# Residue swaps in a nanobody against an FGGY carbohydrate kinase N-terminal domain

The target was the carbohydrate kinase FGGY N-terminal domain-containing protein from a eukaryote.

Target sequence: MVGRSSLPDGALFLGLDSSTQSVKATVLSNELIIVASETVNFDSELPHYKTEGGVYRDPTDDGRIYSPTIMWVEALELLLEKLKPKINFSKVVAVSGSGQQHGSVYWKKGGQAVLSSLDPGKSLASQLKDAFSTMDSPIWMDSSTTKQCREIENAVGGALELSKLTGSRAYERFTGPQIRKIYQTAPHIYENTERISLVSSFMASILAGCYASIDETDGAGMNLMDINKRTWSKAVLEVHPLSV

Starting nanobody, numbered sequentially: QVQLVESGGGVVQPGRSLRLSCAASGSFIIEIIMGWYRQAPGKQRELVASIDVDTGPTNYADSVKGRFTISRDNSKNTMYLQMNSLKPEDTAVYYCYADVFELDSFGDLERHLYWGQGTQVTVSS

This is the structural model for those sequences.
């Protein structure tokens, strides 16, 4: 556990909370007080994807529900644009994701490496469009499980702690069967897959890549998150998440 | 980190049977496929049999269909290859393999292929 005296003055913590319909950012001070909050609703703010409740329902495969992976990338970029006038991104020392949305992102071989070379002069969507083995991210539409996870997160007061617990259970209950379906029905997608993230972890990973790229480029535009932090993956490890 | 350990190899006469075992140890979250490859002297490693560990579909090389049976005991985390009616051309080192996902320190699933060290099967009179 890292003591409070080891945190920089004015340190900020950025929490992402995703659901099927939206993504929300909450920014906390080093005293754990909310200093900013923003939301992006997928249907209303990204209407070109033409989702309903943030998802597509496959009419030819009963029960198949999915979301466009790139929509979440675009939503994250818009969310950060909304935060830009409210916080100093250079003070963000840690990013975490939690998810009330049970969805997963399939990274192709070599795809996640793009995060170490992001160009702040280009949109995140254009840089990540080829990073995934499929753009059709499976959604786990179990409303009782989603409500249960949301209620647990509220009760324990720590989205970061619960997201790790919820992530492990979600992998066992939902991701495993979905991987098997992909193995059986779309083996080329399976063979190209190297890593699978929950949506919440995925969004945190994108921000981590943005930090690394800003360290290597001088004064990039804010549309790629002008977050001036070095090897942030090390910084995330040094600010230990609360144990459950 | 998964570790695969084969056993059950040996020297047998043509027409006889052997049962190979592959015990898996370590922690992984999701097993997708387990199976057996073999490598005869001077030849490339070839698939012998594979099994989808949850749903049970199996796949066999044409050269072993009807003679070999792959199975798994999930309670023991052990995979078996029953090899009946063995022929001299079945002589090879047999390798267990597993295609799995493990949880990394960041909370993502990372795909890994694991191989055993191999067990020798020799079919000769």
């Amino acid at each position: 556990m890292v003591g409070r005296s080891s945190l920089p003055d004015g340190a900020l913590f950025l929490g992402l909370d995703s659901s099927t319909q939206s993504v929300k950012a909450t920014v906390l001070s080093n005293e754990l007080i909310i200093v900013a909050s923003e939301t992006v609703n997928f249907d209303s703010e990204l209407p070109h994807y033409k989702t309903e409740g943030g998802v597509y329902r496959d009419p030819t495969d009963d029960g198949r529900i999915y979301s466009p992976t790139i929509m979440w990338v675009e939503a994250l970029e818009l969310l950060l644009e909304k935060l830009k006038p409210k916080i100093n991104f250079s003070k963000v020392v840690a990013v975490s994701g939690s998810g009330q949305q049970h969805g997963s992102v399939y990274w192709k071989k070599g795809g996640q490496a793009v995060l170490s070379s992001l160009d702040p002069g280009k949109s995140l969507a254009s840089q990540l469009k080829d990073a995934f083995s499929t753009m059709d991210s499976p959604i786990w539409m179990d409303s009782s499980t989603t409500k249960q996870c949301r209620e647990i997160e509220n009760a324990v007061g720590g989205a970061l702690e619960l997201s790790k617990l919820t992530g492990s259970r979600a992998y066992e209950r939902f991701t495993g069967p979905q991987i098997r379906k992909i193995y059986q029905t779309a083996p080329h997608i399976y063979e190209n897959t190297e890593r699978i993230s929950l949506v919440s972890s995925f969004m945190a990973s994108i921000l981590a890549g943005c930090y690394a790229s800003i360290d290597e480029t001088d004064g990039a535009g804010m549309n790629l998150m002008d977050i001036n932090k070095r090897t942030w993956s090390k910084a995330v490890l040094e600010v230990h998440p609360l144990s459950v | 980190q998964v570790q695969l350990v084969e056993s059950g190899g040996g020297v047998v006469q043509p027409g006889r049977s052997l049962r190979l075992s592959c015990a898996a140890s370590g922690s992984f979250i999701i097993e997708i496929i387990m199976g057996w490859y073999r490598q005869a002297p001077g030849k490339q490693r070839e698939l012998v049999a594979s099994i989808d560990v949850d749903t049970g579909p199996t796949n066999y090389a044409d050269s072993v269909k009807g003679r070999f049976t792959i199975s798994r005991d999930n309670s023991k985390n052990t995979m078996y290859l029953q090899m009946n009616s063995l022929k001299p051309e079945d002589t090879a080192v047999y390798y267990c393999y597993a295609d799995v996902f493990e949880l990394d320190s960041f909370g993502d699933l990372e795909r890994h292929l694991y191989w055993g060290q191999g067990t020798q099967v020799t079919v000769s009179s």

Structures and outcomes alike were computed, so each reported change in binding is a forecast, not a measurement.

## I33L + D99S

The first mutant changed two of the nanobody's loops. In CDR1, I33 packed against the target's Y183. In CDR3, D99 hydrogen-bonded to the target's Y190 and lay against its ring. I33L kept a greasy side chain of the same size, while D99S replaced an acid with a small, neutral alcohol.

The result was a large predicted loss, and the starting design remained the current lead. The model could not settle on a reliable placement for the mutant, so no new contacts can be read. Loss of the acid at 99 may have mattered more than the mild change at 33, but the pair was not separated.

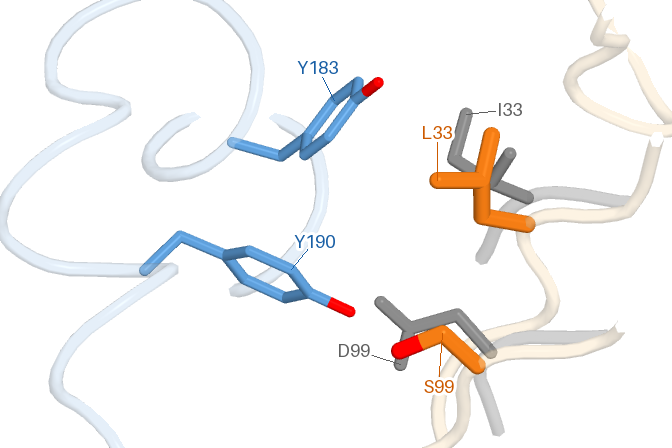
Close-up of I33L and D99S near target residues Y183 and Y190, with the old side chains gray, the new ones orange and the target's residues blue. In every panel, a dashed line is a polar contact in that particular model; the description keeps to bonds found in a majority of the models.

## F101W

F101, in CDR3, packed on the target's I179, Y190 and I196. The swap exchanged one aromatic ring for a larger one that also carries a polar N–H group.

The mutant outperformed its parent in silico and became the current lead, carrying F101W forward. W101 kept all three contacts, added T193, E194 and R195, and formed a hydrogen bond to Y190. The nanobody's R111 lost side-chain hydrogen bonds to the backbone of Y190 and T193. The wider aromatic surface probably more than made up for these.

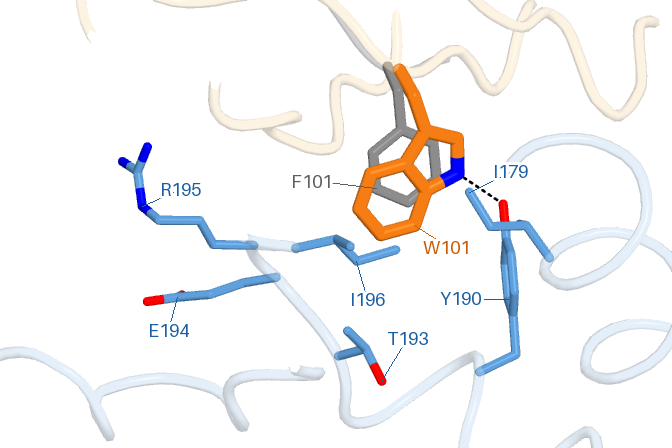
Close-up of F101W with target residues I179, Y190, T193, E194, R195 and I196.

## I33V + F106W

This mutant trimmed I33, which still packed on the target's Y183, to valine. It also enlarged F106, a CDR3 residue resting on the target's M225 and R230, to tryptophan.

Computed binding was essentially unchanged, and the lead stayed as it was. V33 made only faint contact with Y183, and W106 found no lasting partner. Extra aromatic bulk at 106 apparently had no firm surface to cover, unlike at 101.

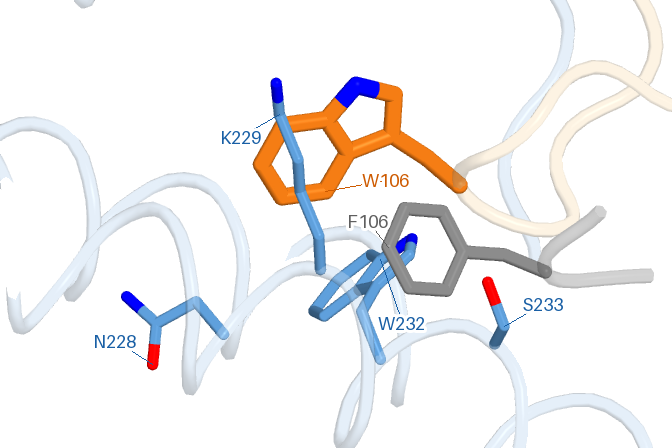
Close-up of F106W with target residues N228, K229, W232 and S233.

## D104W

D104, in CDR3, formed salt bridges with the target's R195 and R230. The swap replaced its negative charge with a large, neutral aromatic side chain.

The mutant was inferior by the score, and D104 was retained. W104 still packed on R195, and neighboring S105 and F106 picked up contacts with S213 and N223 of the target. Since this was a single swap, the predicted loss belongs to it. The likely reason is that packing did not repay the lost charge pairing with two arginines.

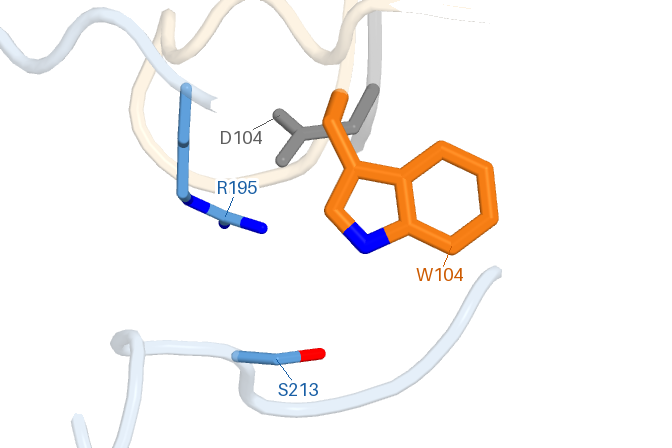
Close-up of D104W with target residues R195 and S213.

## D54T + D99L + L103I

Three positions changed together. D54, in CDR2, packed on the target's R180 and formed a salt bridge with it. D99 still held Y190, and L103, in CDR3, packed on Y171. The swaps removed two acids and reshaped one greasy side chain.

Affinity was expected to fall sharply, and the lead did not change. The binder shifted on the target. T54 touched A155 and R180 without a salt bridge, L99 only grazed Y190, and I103 kept Y171 and added S168. Losing two negative charges at once is a plausible cause, though the trial cannot divide the blame.

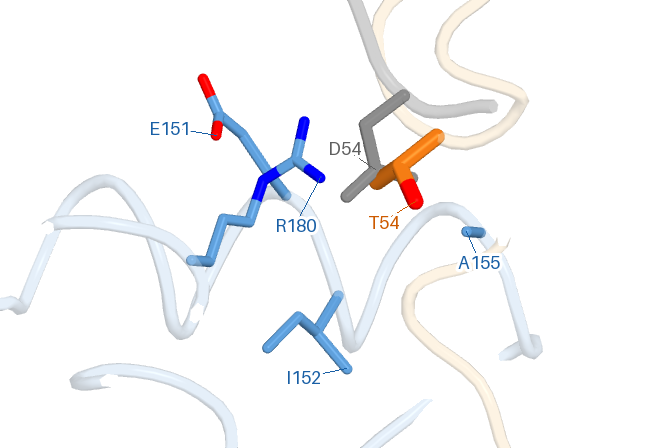
Close-up of D54T with target residues E151, I152, A155 and R180.

## S105E

S105, in CDR3, made only slight contact with the target's K229. Glutamate offered a longer side chain whose negative charge could, in principle, pair with that lysine.

There was no meaningful predicted change, and S105 stayed. E105 made no lasting contact, so the possible charge pair never formed in the model. The backbone hydrogen bond from the nanobody's E31 to the target's R180 also disappeared, with little apparent cost.

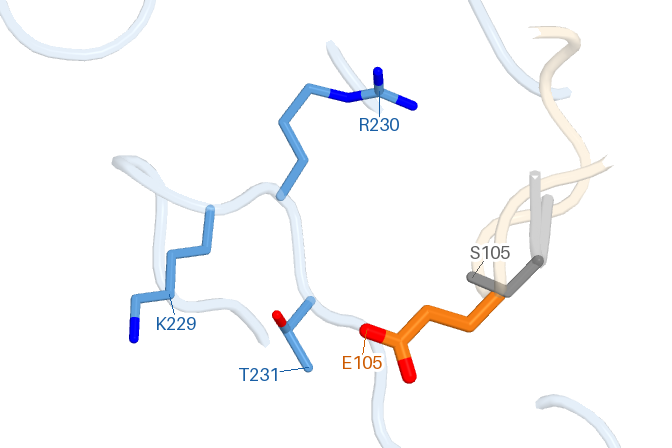
Close-up of S105E with target residues K229, R230 and T231.

## D52Y + D99S + D108F

All three swaps removed acids. D52, in CDR2, formed a salt bridge with the target's R180. D99 held Y190. D108, in CDR3, packed on R195 and S197, hydrogen-bonded to S197 and S201, and formed a salt bridge with R230.

Computed binding went down steeply, leaving the lead in place. The pose moved: Y52 packed on R180 and Y183, S99 had no steady partner, and F108 spread over several target residues, including W107, L115 and R195. These new contacts did not rescue the mutant, perhaps because aromatic packing could not replace the lost charges and hydrogen bonds.

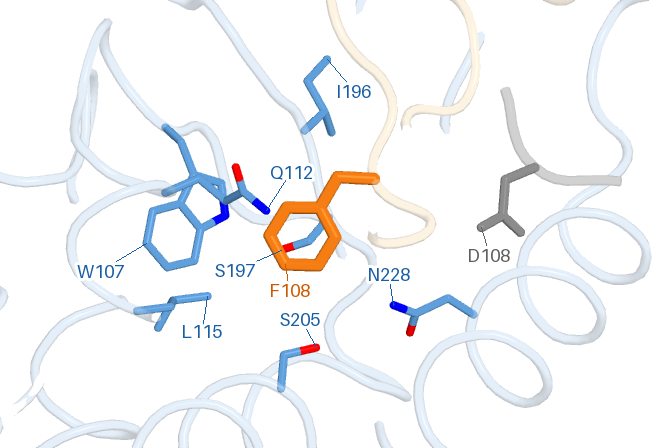
Close-up of D108F with target residues W107, Q112, L115, I196, S197, S205 and N228.

## I33V + D54A

Here the I33V swap returned, this time beside D54A. I33 packed on the target's Y183, while D54 packed on R180 and formed a salt bridge with it. Alanine removed both the charge and most of the side chain.

The outcome was a predicted gain, and both swaps were carried forward. V33 again made only faint contact with Y183, and A54 packed on E151 instead of R180. I33V had been neutral beside F106W, which points towards D54A without proving it. A smaller, uncharged residue may suit the surface beside the acidic E151, while D52 still offered R180 a negative partner.

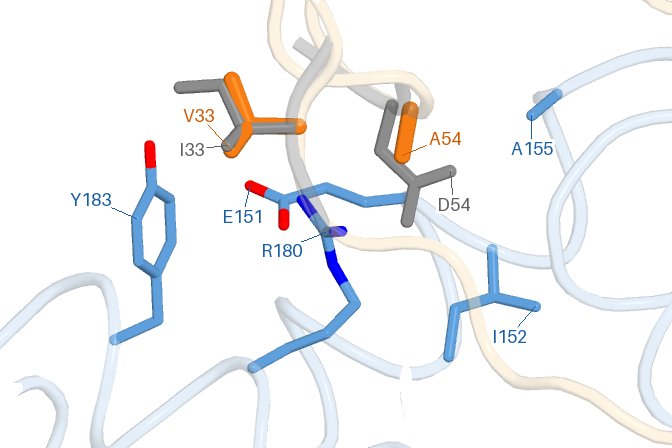
Close-up of I33V and D54A with target residues E151, I152, A155, R180 and Y183.

## D52N + T55Y + R111P

D52 still formed its salt bridge with the target's R180, and T55, also in CDR2, packed on E151. In CDR3, R111 formed a salt bridge with E191, packed on Y190, hydrogen-bonded through its side chain to the backbone of Y190 and E191, and paired backbone to backbone with E194.

The mutant underperformed in silico by a wide margin, so none of its swaps was kept. No dependable pose emerged. Proline has neither arginine's charge nor a backbone N–H, making R111P a likely contributor, but D52N also removed a charge.

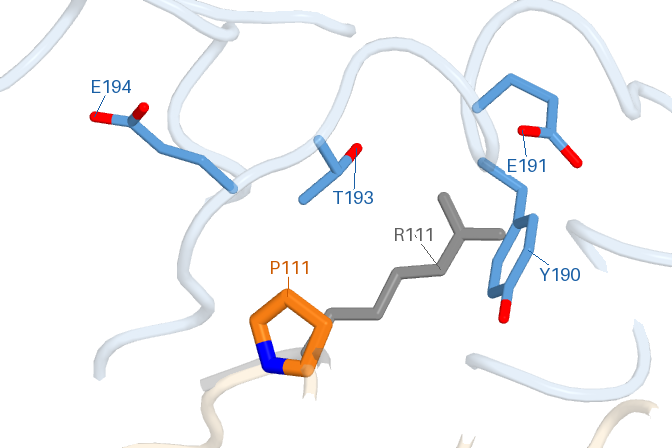
Close-up of R111P with target residues Y190, E191, T193 and E194.

## T55E + G107L + D108S

T55 packed on the target's E151. G107, in CDR3, made a backbone hydrogen bond to Y171. D108 packed on R195 and S197 and hydrogen-bonded to S197 and S201.

This was a predicted loss, and the lead stood. E55 gained a salt bridge with K147 and a hydrogen bond to Q184, but it also sat close to the like-charged E151. L107 kept its backbone bond, while S108 lost the one to S201. Repulsion at E151 and the missing acid at 108 are both possible causes.

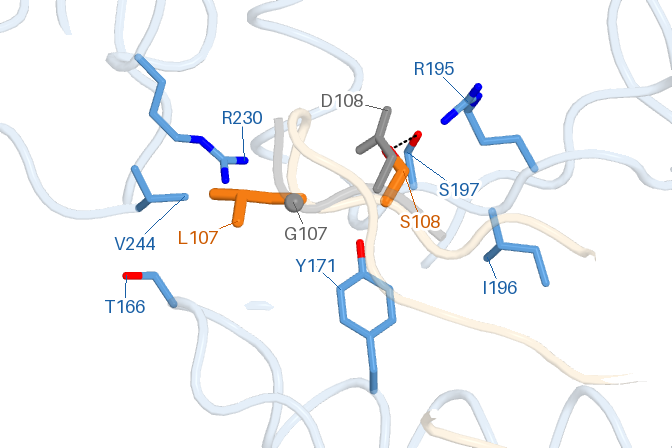
Close-up of G107L and D108S with target residues T166, Y171, R195, I196, S197, R230 and V244.

## T55L + D99L + W101H

T55 packed on the target's E151, and D99 held Y190 although it lay near the like-charged E191. W101 covered I179, Y190, T193, E194, R195 and I196. Histidine kept a ring at 101, but a smaller and more polar one.

A large loss was predicted, and W101 remained in the lead. The mutant had no reliable modeled pose. The smaller ring probably covered less of the surface that tryptophan had filled, though D99L may have done equal or greater harm.

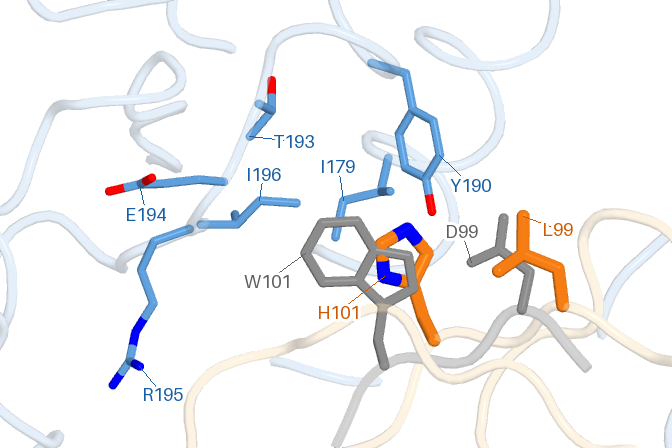
Close-up of D99L and W101H with target residues I179, Y190, T193, E194, R195 and I196.

## I29A + E31M + A54D

In CDR1, I29 packed on the target's L162 and paired backbone to backbone with L162 and S163, while E31 lightly touched A159 and R180. In CDR2, A54 packed on E151, and this mutant restored its original aspartate.

The mutant was inferior by the score, and A54 was kept. D54 regained its salt bridge with R180 but again lay close to E151. A29 lost its steady contacts, M31 made a backbone hydrogen bond to R180, and the shifted pose cost L103 its packing on Y171. The like charges at 54 and E151 may have contributed.

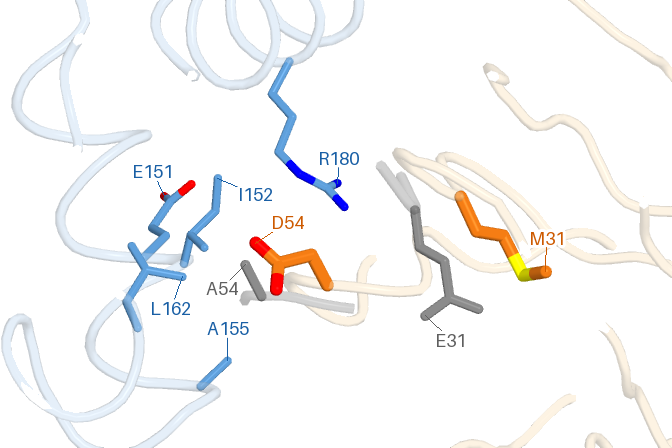
Close-up of E31M and A54D with target residues E151, I152, A155, L162 and R180.

## I29A

I29A was now tested alone. I29 still packed on the target's L162 and shared backbone hydrogen bonds with L162 and S163.

Computed binding barely moved, and I29 stayed in the lead. A29 only brushed L162, L165 and T166. The larger greasy side chain therefore seemed dispensable here, despite its visible contacts.

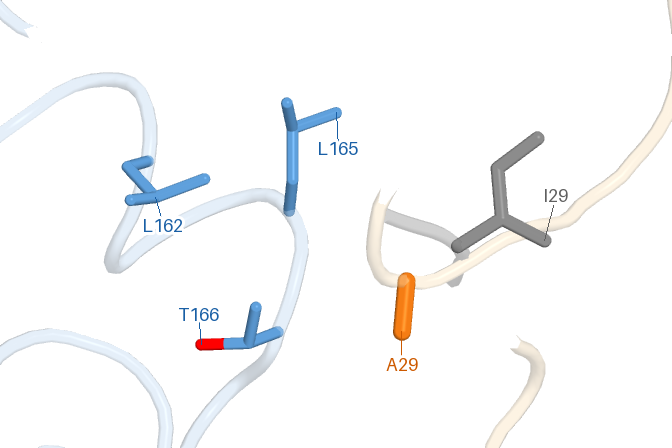
Close-up of I29A with target residues L162, L165 and T166.

## D52L + D99N + L109I

D52 formed its salt bridge with the target's R180, and D99 bonded to and packed on Y190. L109, in CDR3, packed on Y171 and paired backbone to backbone with I196.

The swaps were expected to reduce affinity greatly, and the lead was unchanged. L52 packed on R180, Y183 and Q184 but could not form a salt bridge. N99 kept its contacts with Y190, and I109 kept those of L109 while adding T175. The lost charge at 52 is one candidate, but the contacts do not fully explain so large a drop.

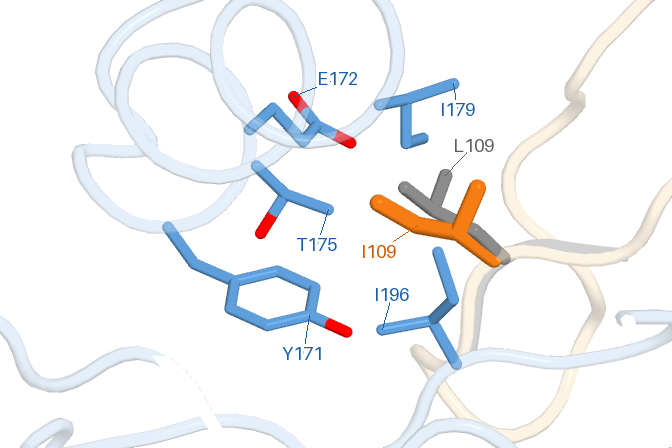
Close-up of L109I with target residues Y171, E172, T175, I179 and I196.

## W101K + F106W + L109I

W101 covered its broad patch around the target's Y190 and I196. F106 now only lightly touched S201, and L109 held Y171 and I196.

The result was another large predicted loss, with no swap retained. The model gave no trustworthy pose. Lysine's flexible, charged chain was probably a poor substitute for a broad aromatic surface, although L109I may also have contributed.

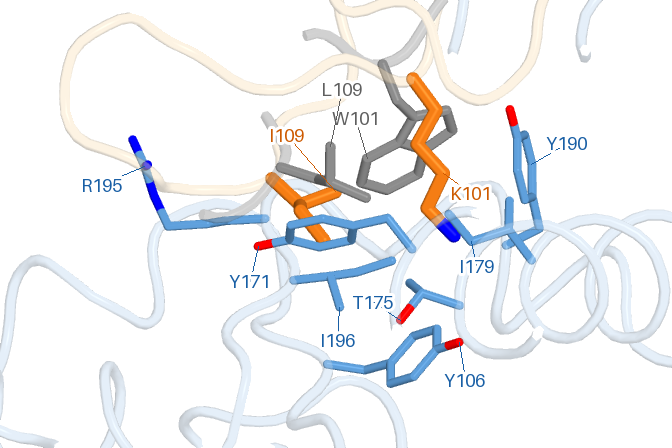
Close-up of W101K and L109I with target residues Y106, Y171, T175, I179, Y190, R195 and I196.

## F28Y + I29A + E31M

Three CDR1 neighbors changed together. F28 lightly touched the target's L162 and L165, I29 packed on L162 and bonded to the backbone there, and E31 grazed A159 and R180.

The mutant was superior by the score, and all three swaps entered the lead. Y28 packed on E161, A29 kept a backbone pairing with L162, and M31 had no steady partner. D108 also gained a salt bridge with R230. Because I29A alone had been neutral, the gain probably came from F28Y, E31M or the combination. Tyrosine's polar hydroxyl may suit the surface near E161 better than phenylalanine did.

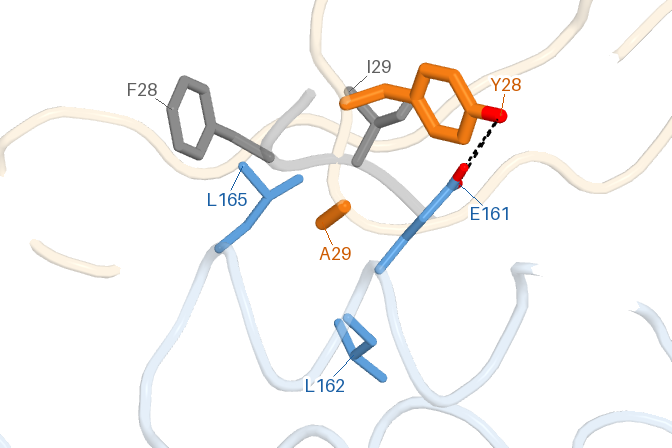
Close-up of F28Y and I29A with target residues E161, L162 and L165.

## A54Y + D99A

A54 packed on the target's E151, and D99 held Y190. One swap added a large aromatic side chain, and the other removed an acid.

Computed binding fell heavily, and the lead was kept. Y54 reached E151, I152, A155 and R180, but A99 had no steady contact. More packing at 54 did not compensate, and the lost acid at 99 is a reasonable suspect.

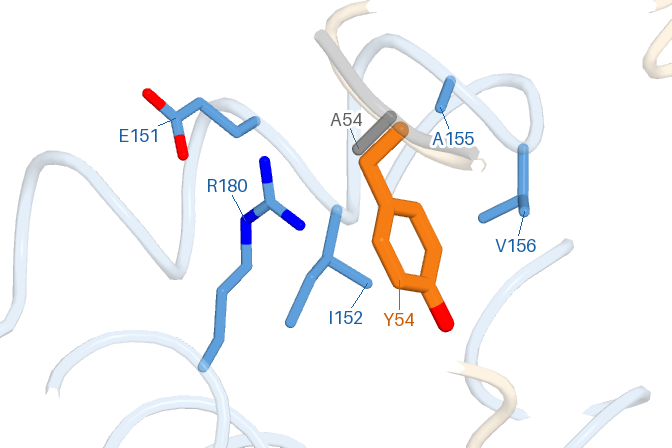
Close-up of A54Y with target residues E151, I152, A155, V156 and R180.

## The final design

The last lead was the best design overall, with a large predicted gain over the start. It carried F28Y, I29A, E31M, I33V, D54A and F101W.

Final nanobody: QVQLVESGGGVVQPGRSLRLSCAASGSYAIMIVMGWYRQAPGKQRELVASIDVATGPTNYADSVKGRFTISRDNSKNTMYLQMNSLKPEDTAVYYCYADVWELDSFGDLERHLYWGQGTQVTVSS

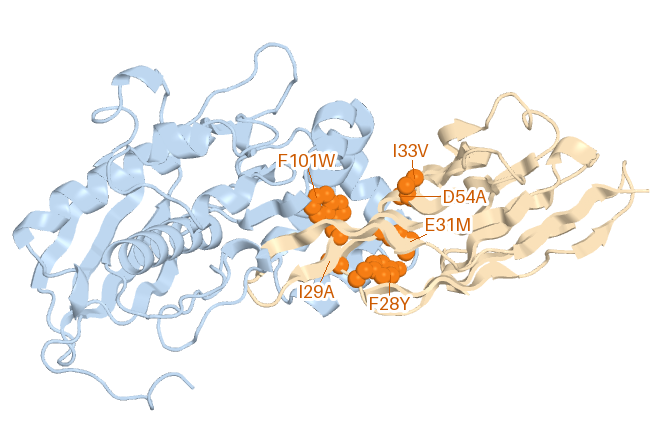
The whole final complex, with the target pale blue, the binder pale orange and the side chains that differ from the start shown as orange spheres.

## What this target wants from a binder

The predictions favor a CDR3-centered interface. Position 101 calls for a broad aromatic side chain against the target's I179, Y190 and I196: tryptophan beat phenylalanine in a direct comparison, while histidine and lysine appeared only in poor combinations.

Acids facing the target's arginines also look valuable. D104 has the clearest support, since tryptophan alone lowered the score there. D52, facing R180, and D108, near R195 and R230, are best kept too, though they were changed only alongside other residues. The same caution applies to D99 beside Y190: every mutant that altered it did very poorly, even when asparagine preserved the contacts.

Charge needs the right place. Near the target's E151, a small neutral residue at 54 is favored over another acid, with some doubt because D54A was never isolated. T55 is also best left alone, as its tested replacements all came in losing groups.

CDR1 appears more tolerant. Position 29 accepts alanine, valine at 33 seems harmless, and tyrosine at 28 with methionine at 31 is a promising pair. R111 and L109 are safer unchanged, while extra bulk at 106 or charge at 105 offers no predicted benefit.